Side-chain replacements in a nanobody against a DUF5615 family PIN-like protein

The starting design is a 115-residue nanobody that sits against a largely helical face of its target, a DUF5615 family PIN-like protein from Gammaproteobacteria. All structures and outcomes here are computed predictions, unverified by experiment.

Target sequence: MTGLRLLADENIAAPLVHVLRRANIDVIYVAEIASGITDDEVLEKARREGRLLLTEDKDFGELVFRMKRDLPGVIMLRLPIAPVEIYRSYVLSVLERYADKFSGCYTVIEQKRVRFRPLPTAGNGEL

Starting nanobody: QVQLQESGGGLVQPGGSLRLSCAASGSVSDIVFMGWYRQPPGKQREWVATIFKDPITLYADSVKGRFAISRDNAKNTVYLQMNDLKPEDTAVYYCNALKDGVMSWGQGTQVTVSS

The predicted pose of the binder on its target:
């Protein structure tokens, strides 16, 4: 179950990206591409490449519902401050445990639960 | 507001086993996770294992496959089963719990692995 392909927005901490990559998860990290990339450009890149968007930005996550485009999926991290080693291991464990459930969903990873909410589609089912 | 009491430490030969216990008391509702850290002699405290309420278990690489964390919710107690112990596992082991963004710690229990 290492088929996850993610696009991490610039709000994701680099050490988390490194942990995910060491676990053989295919992550493109926006901070490595260019500063100043717009939210629309990030979403288009995720859509075009078939990548799940990984973000901590609630406003960015809500933008996804307004776009009315087929997106592969969104993973929102809503975790309180915790020791960084536990935080990174928890995120990795959730991603691995639920790897086959993120596609087509807006998923919120919280400290006590993982919530899956189907994404709206354009009604046609195709990009 | 969470009080933690460790027990089960001791002296053991390499390859041996120990089981640590950590009983939680006080304001124990809504604990996010409980777990273990250890402090080897002359070194910084390091993470060992964590168990979440939705029983996701997490381990440091150095103990994976040898240590197992478990929980008894009725007793508000977390256990660390330590197998195939090595001299480098010698440390003071601390139980911890996260609640309301605050980490609580026990007083520690000594584990010594020597021939």
């Amino acid at each position: 179950m290492t088929g996850l392909r993610l696009l991490a927005d610039e709000n994701i901490a680099a050490p988390l990206v490194h942990v995910l990559r060491r676990a053989n998860i295919d992550v493109i990290y926006v901070a490595e591409i260019a500063s100043g990339i717009t939210d629309d450009e990030v979403l288009e890149k995720a859509r075009r490449e078939g990548r799940l968007l990984l973000t901590e930005d609630k406003d960015f996550g809500e933008l996804v519902f307004r776009m009315k485009r087929d997106l592969p999926g969104v993973i929102m991290l809503r975790l309180p401050i915790a020791p960084v080693e536990i935080y990174r291991s928890y995120v990795l464990s959730v991603l691995e445990r639920y790897a086959d459930k993120f596609s087509g969903c807006y998923t919120v990873i919280e400290q006590k639960r993982v919530r899956f909410r189907p994404l709206p589609t354009a009604g046609n089912g195709e990009l | 507001q969470v009080q933690l009491q460790e027990s089960g430490g001791g002296l053991v030969q390499p390859g041996g086993s120990l089981r640590l216990s950590c009983a939680a008391s006080g304001s124990v509702s809504d604990i996010v996770f409980m777990g273990w850290y250890r402090q080897p002699p002359g070194k910084q405290r390091e993470w060992v294992a964590t168990i979440f309420k939705d029983p996701i278990t997490l381990y440091a690489d150095s103990v994976k496959g040898r240590f197992a964390i478990s929980r008894d919710n009725a007793k508000n107690t977390v256990y660390l089963q330590m197998n195939d112990l090595k001299p480098e596992d010698t440390a003071v082991y601390y139980c911890n719990a996260l609640k309301d963004g605050v980490m609580s710690w026990g007083q520690g229990t000594q584990v010594t692995v020597s021939s």

Numbering is sequential along each chain, with no antibody scheme. The binder's F33, W47 and F52 gather around target I86, while F52, I56 and L58 of CDR2 cover target Y90. To one side, CDR1 reaches target Q111 and K112.

The first candidate combines D30S, F52L and L58A. Binder D30 forms a salt bridge with target K112, F52 lies against I86 and Y90, and L58 against S89 and Y90. Given these replacements, the model expects diminished binding, and it finds no reliable pose. Losing a charge pair while shrinking two hydrophobic side chains could explain this, though their effects cannot be separated.

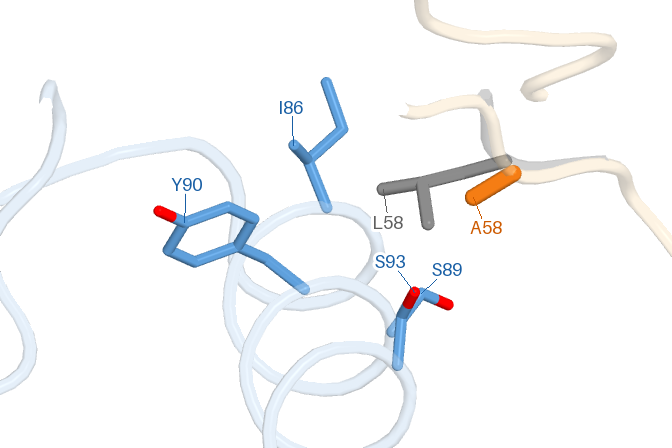
L58A laid onto the earlier pose near target I86, S89, Y90 and S93, with the old side chain gray, the new one orange and target residues blue. These views use one predicted model apiece and draw its polar contacts as dashes; the description keeps to bonds found in a majority of the models.

Again from the starting design, L98Y changes a CDR3 leucine that has no steady contact with the target. The prediction classes it as strongly affinity-enhancing, and it is carried forward. The tyrosine hydrogen-bonds to the backbone of target P80 and A82 and rests against I81, A82 and P83. Binder F33 also gains target P83, and F52 gains I81. The longer, hydroxyl-bearing side chain probably anchors a loop that leucine cannot hold.

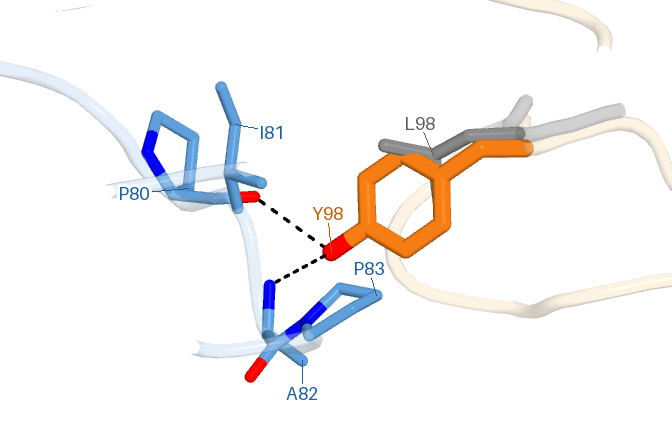
L98Y beside target P80, I81, A82 and P83.

I56T puts a smaller, polar residue where the binder's isoleucine leans on target Y90. This is predicted to compromise affinity severely. No dependable pose emerges, but a reasonable inference is that the tyrosine ring needs the hydrophobic cover isoleucine provides.

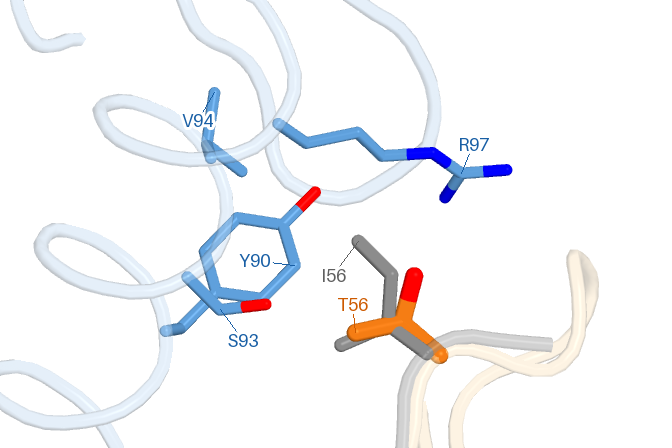
I56T laid onto the earlier pose, with target Y90, S93, V94 and R97.

V32I, D54R and Y98F come together. Binder V32 lies by target Q111, D54 grazes R97 and the target's own Y98, and binder Y98 holds the target's P80 to P83 stretch. The computed outcome is a large loss of binding, with no trustworthy pose. Phenylalanine lacks the hydroxyl for hydrogen bonding, and arginine may be repelled by target R97, but neither is tested alone.

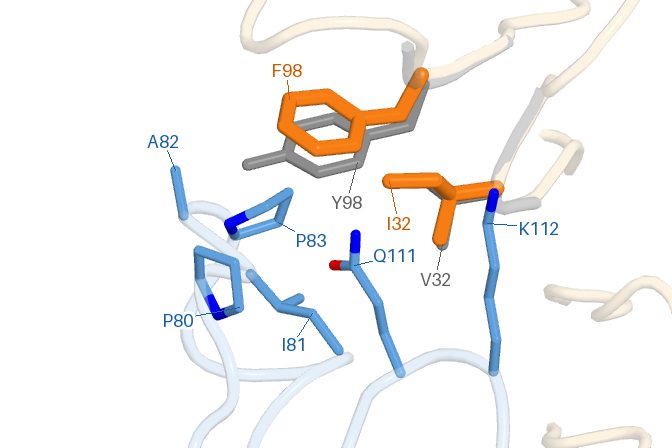
Y98F and V32I laid onto the earlier pose, with target P80 to P83, Q111 and K112.

L58V shortens the CDR2 side chain lying on target S89 and Y90. In predicted binding, this candidate is superior to the best design so far, so V58 joins Y98. Valine keeps only S89, but binder F52 trades target I81 for Y87, I56 gains V94, and the P55 backbone hydrogen-bonds to R97. Binder Y98 gives up its bond to target P80. The smaller residue seems to let CDR2 settle better along the helix.

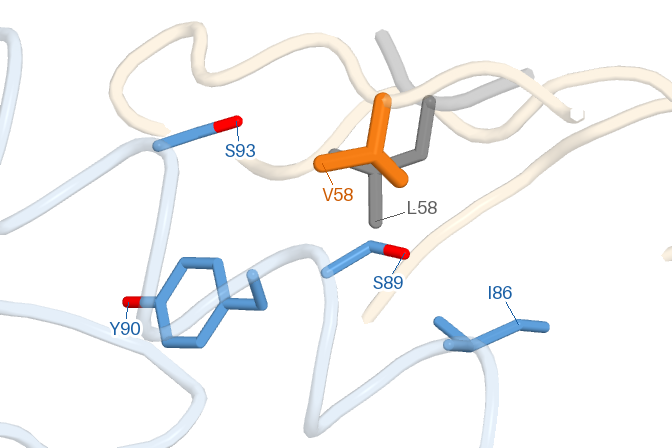
L58V with target I86, S89, Y90 and S93.

V102K places a charge at a CDR3 position that has no persistent target contact. We'd expect binding on par with the best design so far, and valine stays. The lysine finds no partner either, which probably explains the indifference.

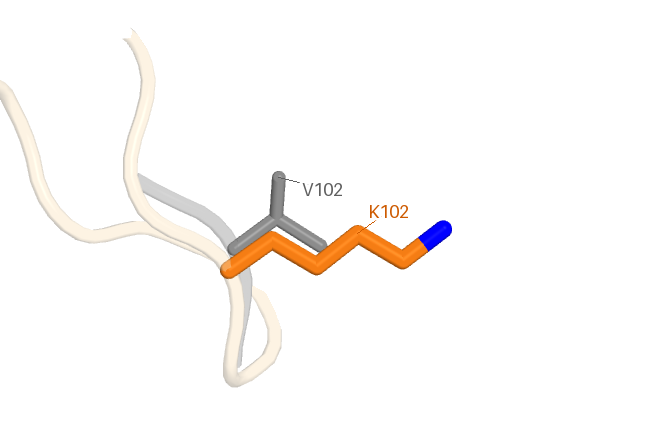
V102K, with no target residue close enough to draw.

P55S replaces the CDR2 proline whose backbone hydrogen-bonds to target R97. The model expects essentially unaltered binding, so proline remains. Serine has no lasting contact, while neighbouring binder D54 gains a hydrogen bond to target Y90, perhaps offsetting the lost one.

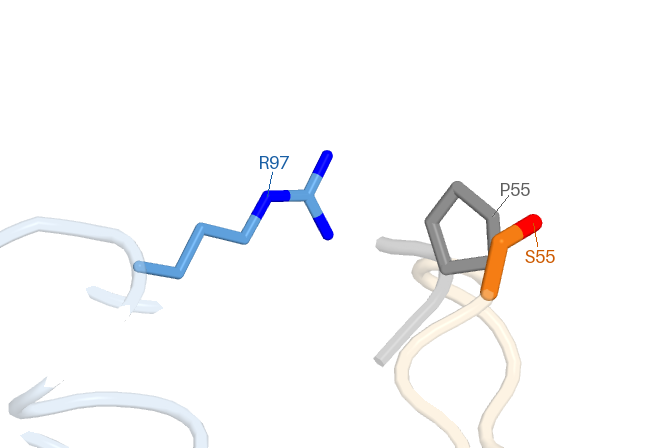
P55S with target R97.

The next candidate carries V32I, K53V and D54N. Binder V32 touches target Q111, K53 only brushes K112, and D54 now hydrogen-bonds to target Y98. The set is predicted to be affinity-enhancing, and all three are kept. Each new side chain contacts target K112, with I32 retaining Q111 and N54 hydrogen-bonding to Y90. The binder's backbone gains a bond from T57 to target S93 and loses the one from P55 to R97. Removing a positive charge beside K112 and adding nonpolar surface along it plausibly helps, though the credit belongs to the group.

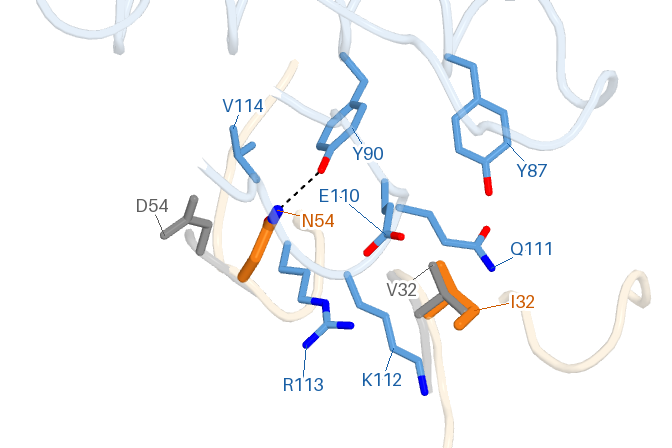
D54N and V32I with target Y87, Y90 and E110 to V114.

N54E, Y98I and M103E follow. Binder N54 engages target Y90 and K112, Y98 holds the A82 backbone and P83, and M103 skims P83 and I86. The modelled outcome is a large loss of binding, and the complex cannot be placed with confidence. Isoleucine cannot supply tyrosine's hydrogen bond, and E103 would bring charge to a nonpolar patch, but any of the three could contribute.

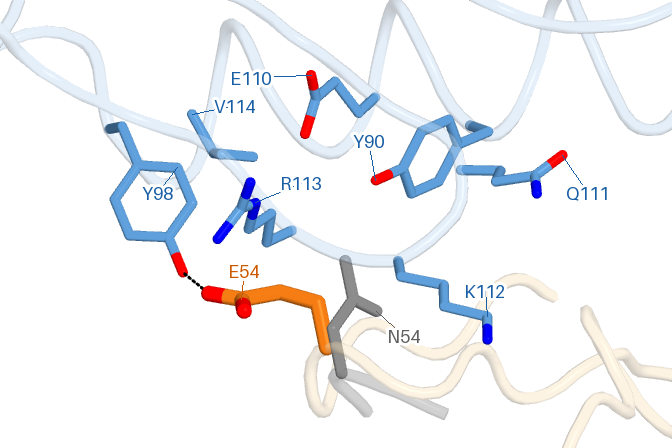
N54E laid onto the earlier pose, with target Y90, Y98 and E110 to V114.

V102K is tried again, now alongside I32, V53 and N54, with the valine still lacking a steady target contact. Predicted binding is level with the best design so far, and the replacement is not kept. Lysine again appears to lie outside the interface.

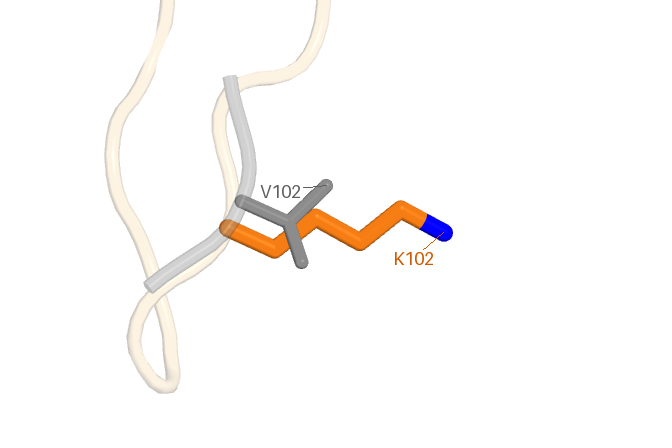
V102K in this background, with no target residue near enough to show.

F33I exchanges the CDR1 ring that sits among target P83, I86 and Y87 for a branched aliphatic side chain. We'd expect far weaker binding than for the best design so far. Isoleucine touches only target Q111. Binder F52 shifts from target Y87 to Q111, I56 loses V94 and T57 loses its bond to S93, although M103 picks up P83. The ring probably both fills this hydrophobic patch and keeps CDR2 in register.

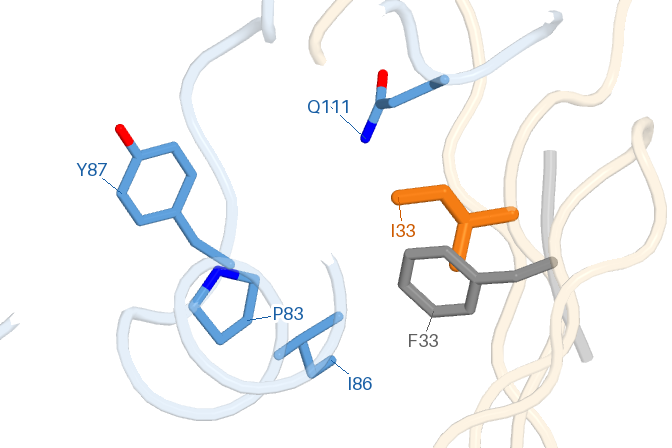
F33I with target P83, I86, Y87 and Q111.

I32L moves the branch point of the side chain contacting target Q111 and K112. Given this replacement, the model expects diminished binding. Leucine keeps both neighbours and binder M103 gains target P83, but F52 loses Y87, V58 loses a contact it has made with Y90, and the T57 bond to S93 goes. Shape here seems to affect how CDR2 sits, even at equal size.

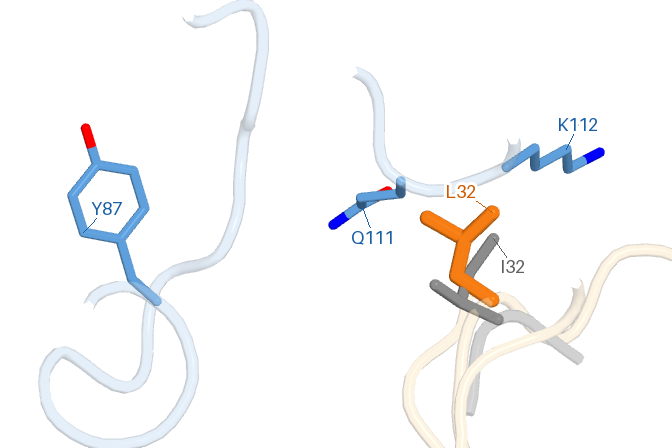
I32L with target Y87, Q111 and K112.

T57I alters the CDR2 residue whose backbone bonds to target S93. It is predicted to be affinity-neutral, and threonine stays. Isoleucine makes only glancing contact with S93, suggesting that this hydrogen bond contributes little by itself.

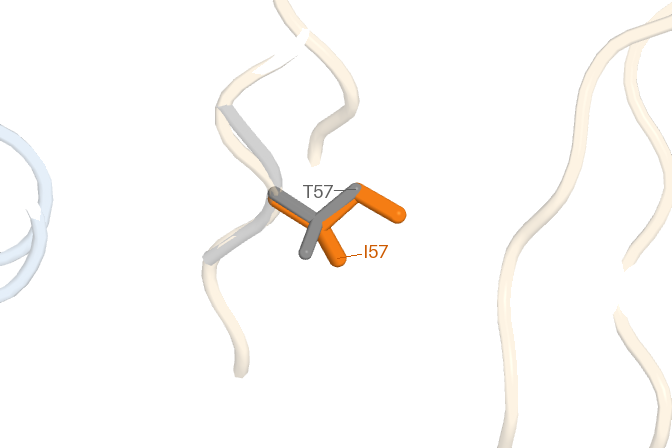
T57I, with no target residue within drawing range.

T50K introduces a long, charged side chain where the binder's threonine meets target I86. The model has this compromising affinity badly. Lysine hardly reaches I86, binder F33 loses target P83 and Y87, and W47 loses E85. Most likely the hydrophobic centre cannot accommodate its length and charge, and the neighbours are displaced.

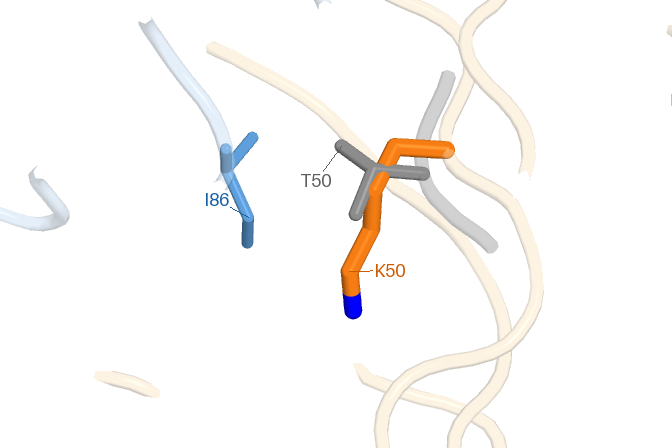
T50K with target I86.

D30T, N54A and Y59L are made together. Binder D30 now just grazes target K112, N54 bonds to Y90 and lies against K112, and Y59 has no regular partner. The predicted outcome is a large loss of binding, without a reliable pose. Removing the N54 amide is the obvious suspect, though the other two could alter loop shape.

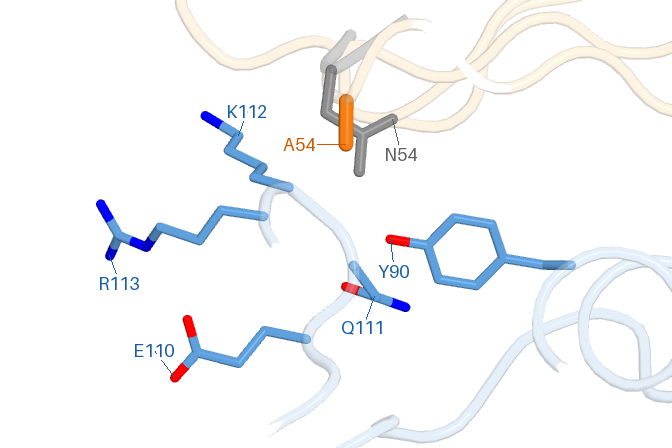
N54A laid onto the earlier pose, with target Y90 and E110 to R113.

V28T swaps a methyl for a hydroxyl at a CDR1 position with no stable target contact. We'd expect binding to match the best design so far, and valine is retained. Threonine also stays clear of the target, and its similar shape presumably leaves the loop undisturbed.

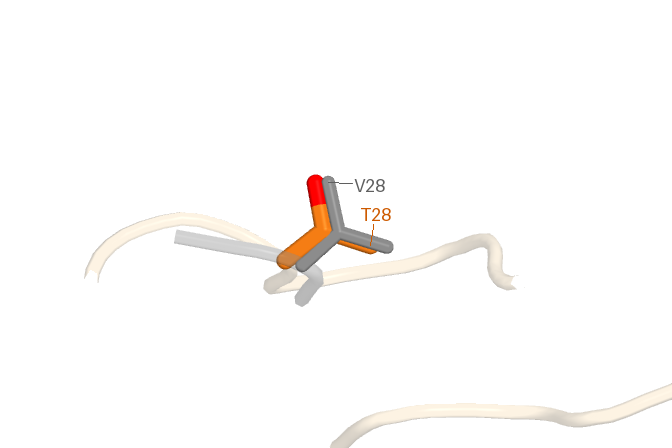
V28T, with no target residue close enough to appear.

The best design overall carries V32I, K53V, D54N, L58V and L98Y. Its interface is confidently modelled, and its predicted binding is far better than the starting design's.

Final sequence: QVQLQESGGGLVQPGGSLRLSCAASGSVSDIIFMGWYRQPPGKQREWVATIFVNPITVYADSVKGRFAISRDNAKNTVYLQMNDLKPEDTAVYYCNAYKDGVMSWGQGTQVTVSS

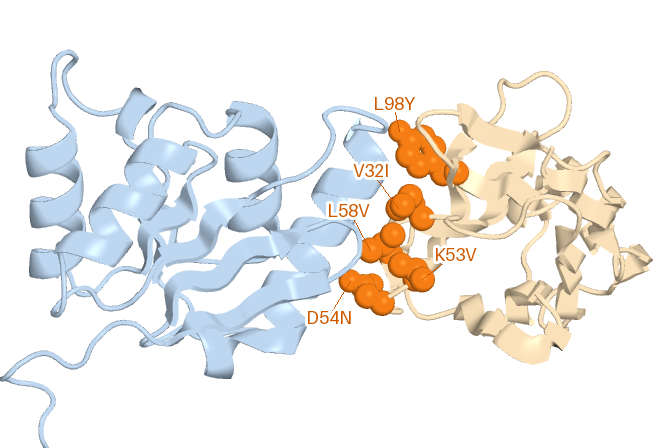
The whole final complex, with the target pale blue, the binder pale orange and side chains that differ from the start as orange spheres.

The predictions favor a binder that covers target I86, Y87 and Y90 with a largely hydrophobic surface. Binder F33, W47 and F52 supply the aromatic rings, although only F33 is tested alone. Around them, the model prefers a small, uncharged threonine at 50, a hydrophobic isoleucine at 56 and a compact valine at 58. On one flank it favors tyrosine at binder 98, reaching the target's A82 backbone and P83. On the other it favors I32, V53 and N54 as a group around target K112, with the amide bonding to Y90.

The single replacements to avoid are those that remove the ring at binder 33, put lysine at 50, make 56 smaller and polar, or move the branch at 32. Every combination that removes binder Y98 or N54 is also predicted to bind far worse, so both are best kept. The replacements tried at 28, 55, 57 and 102 make little predicted difference.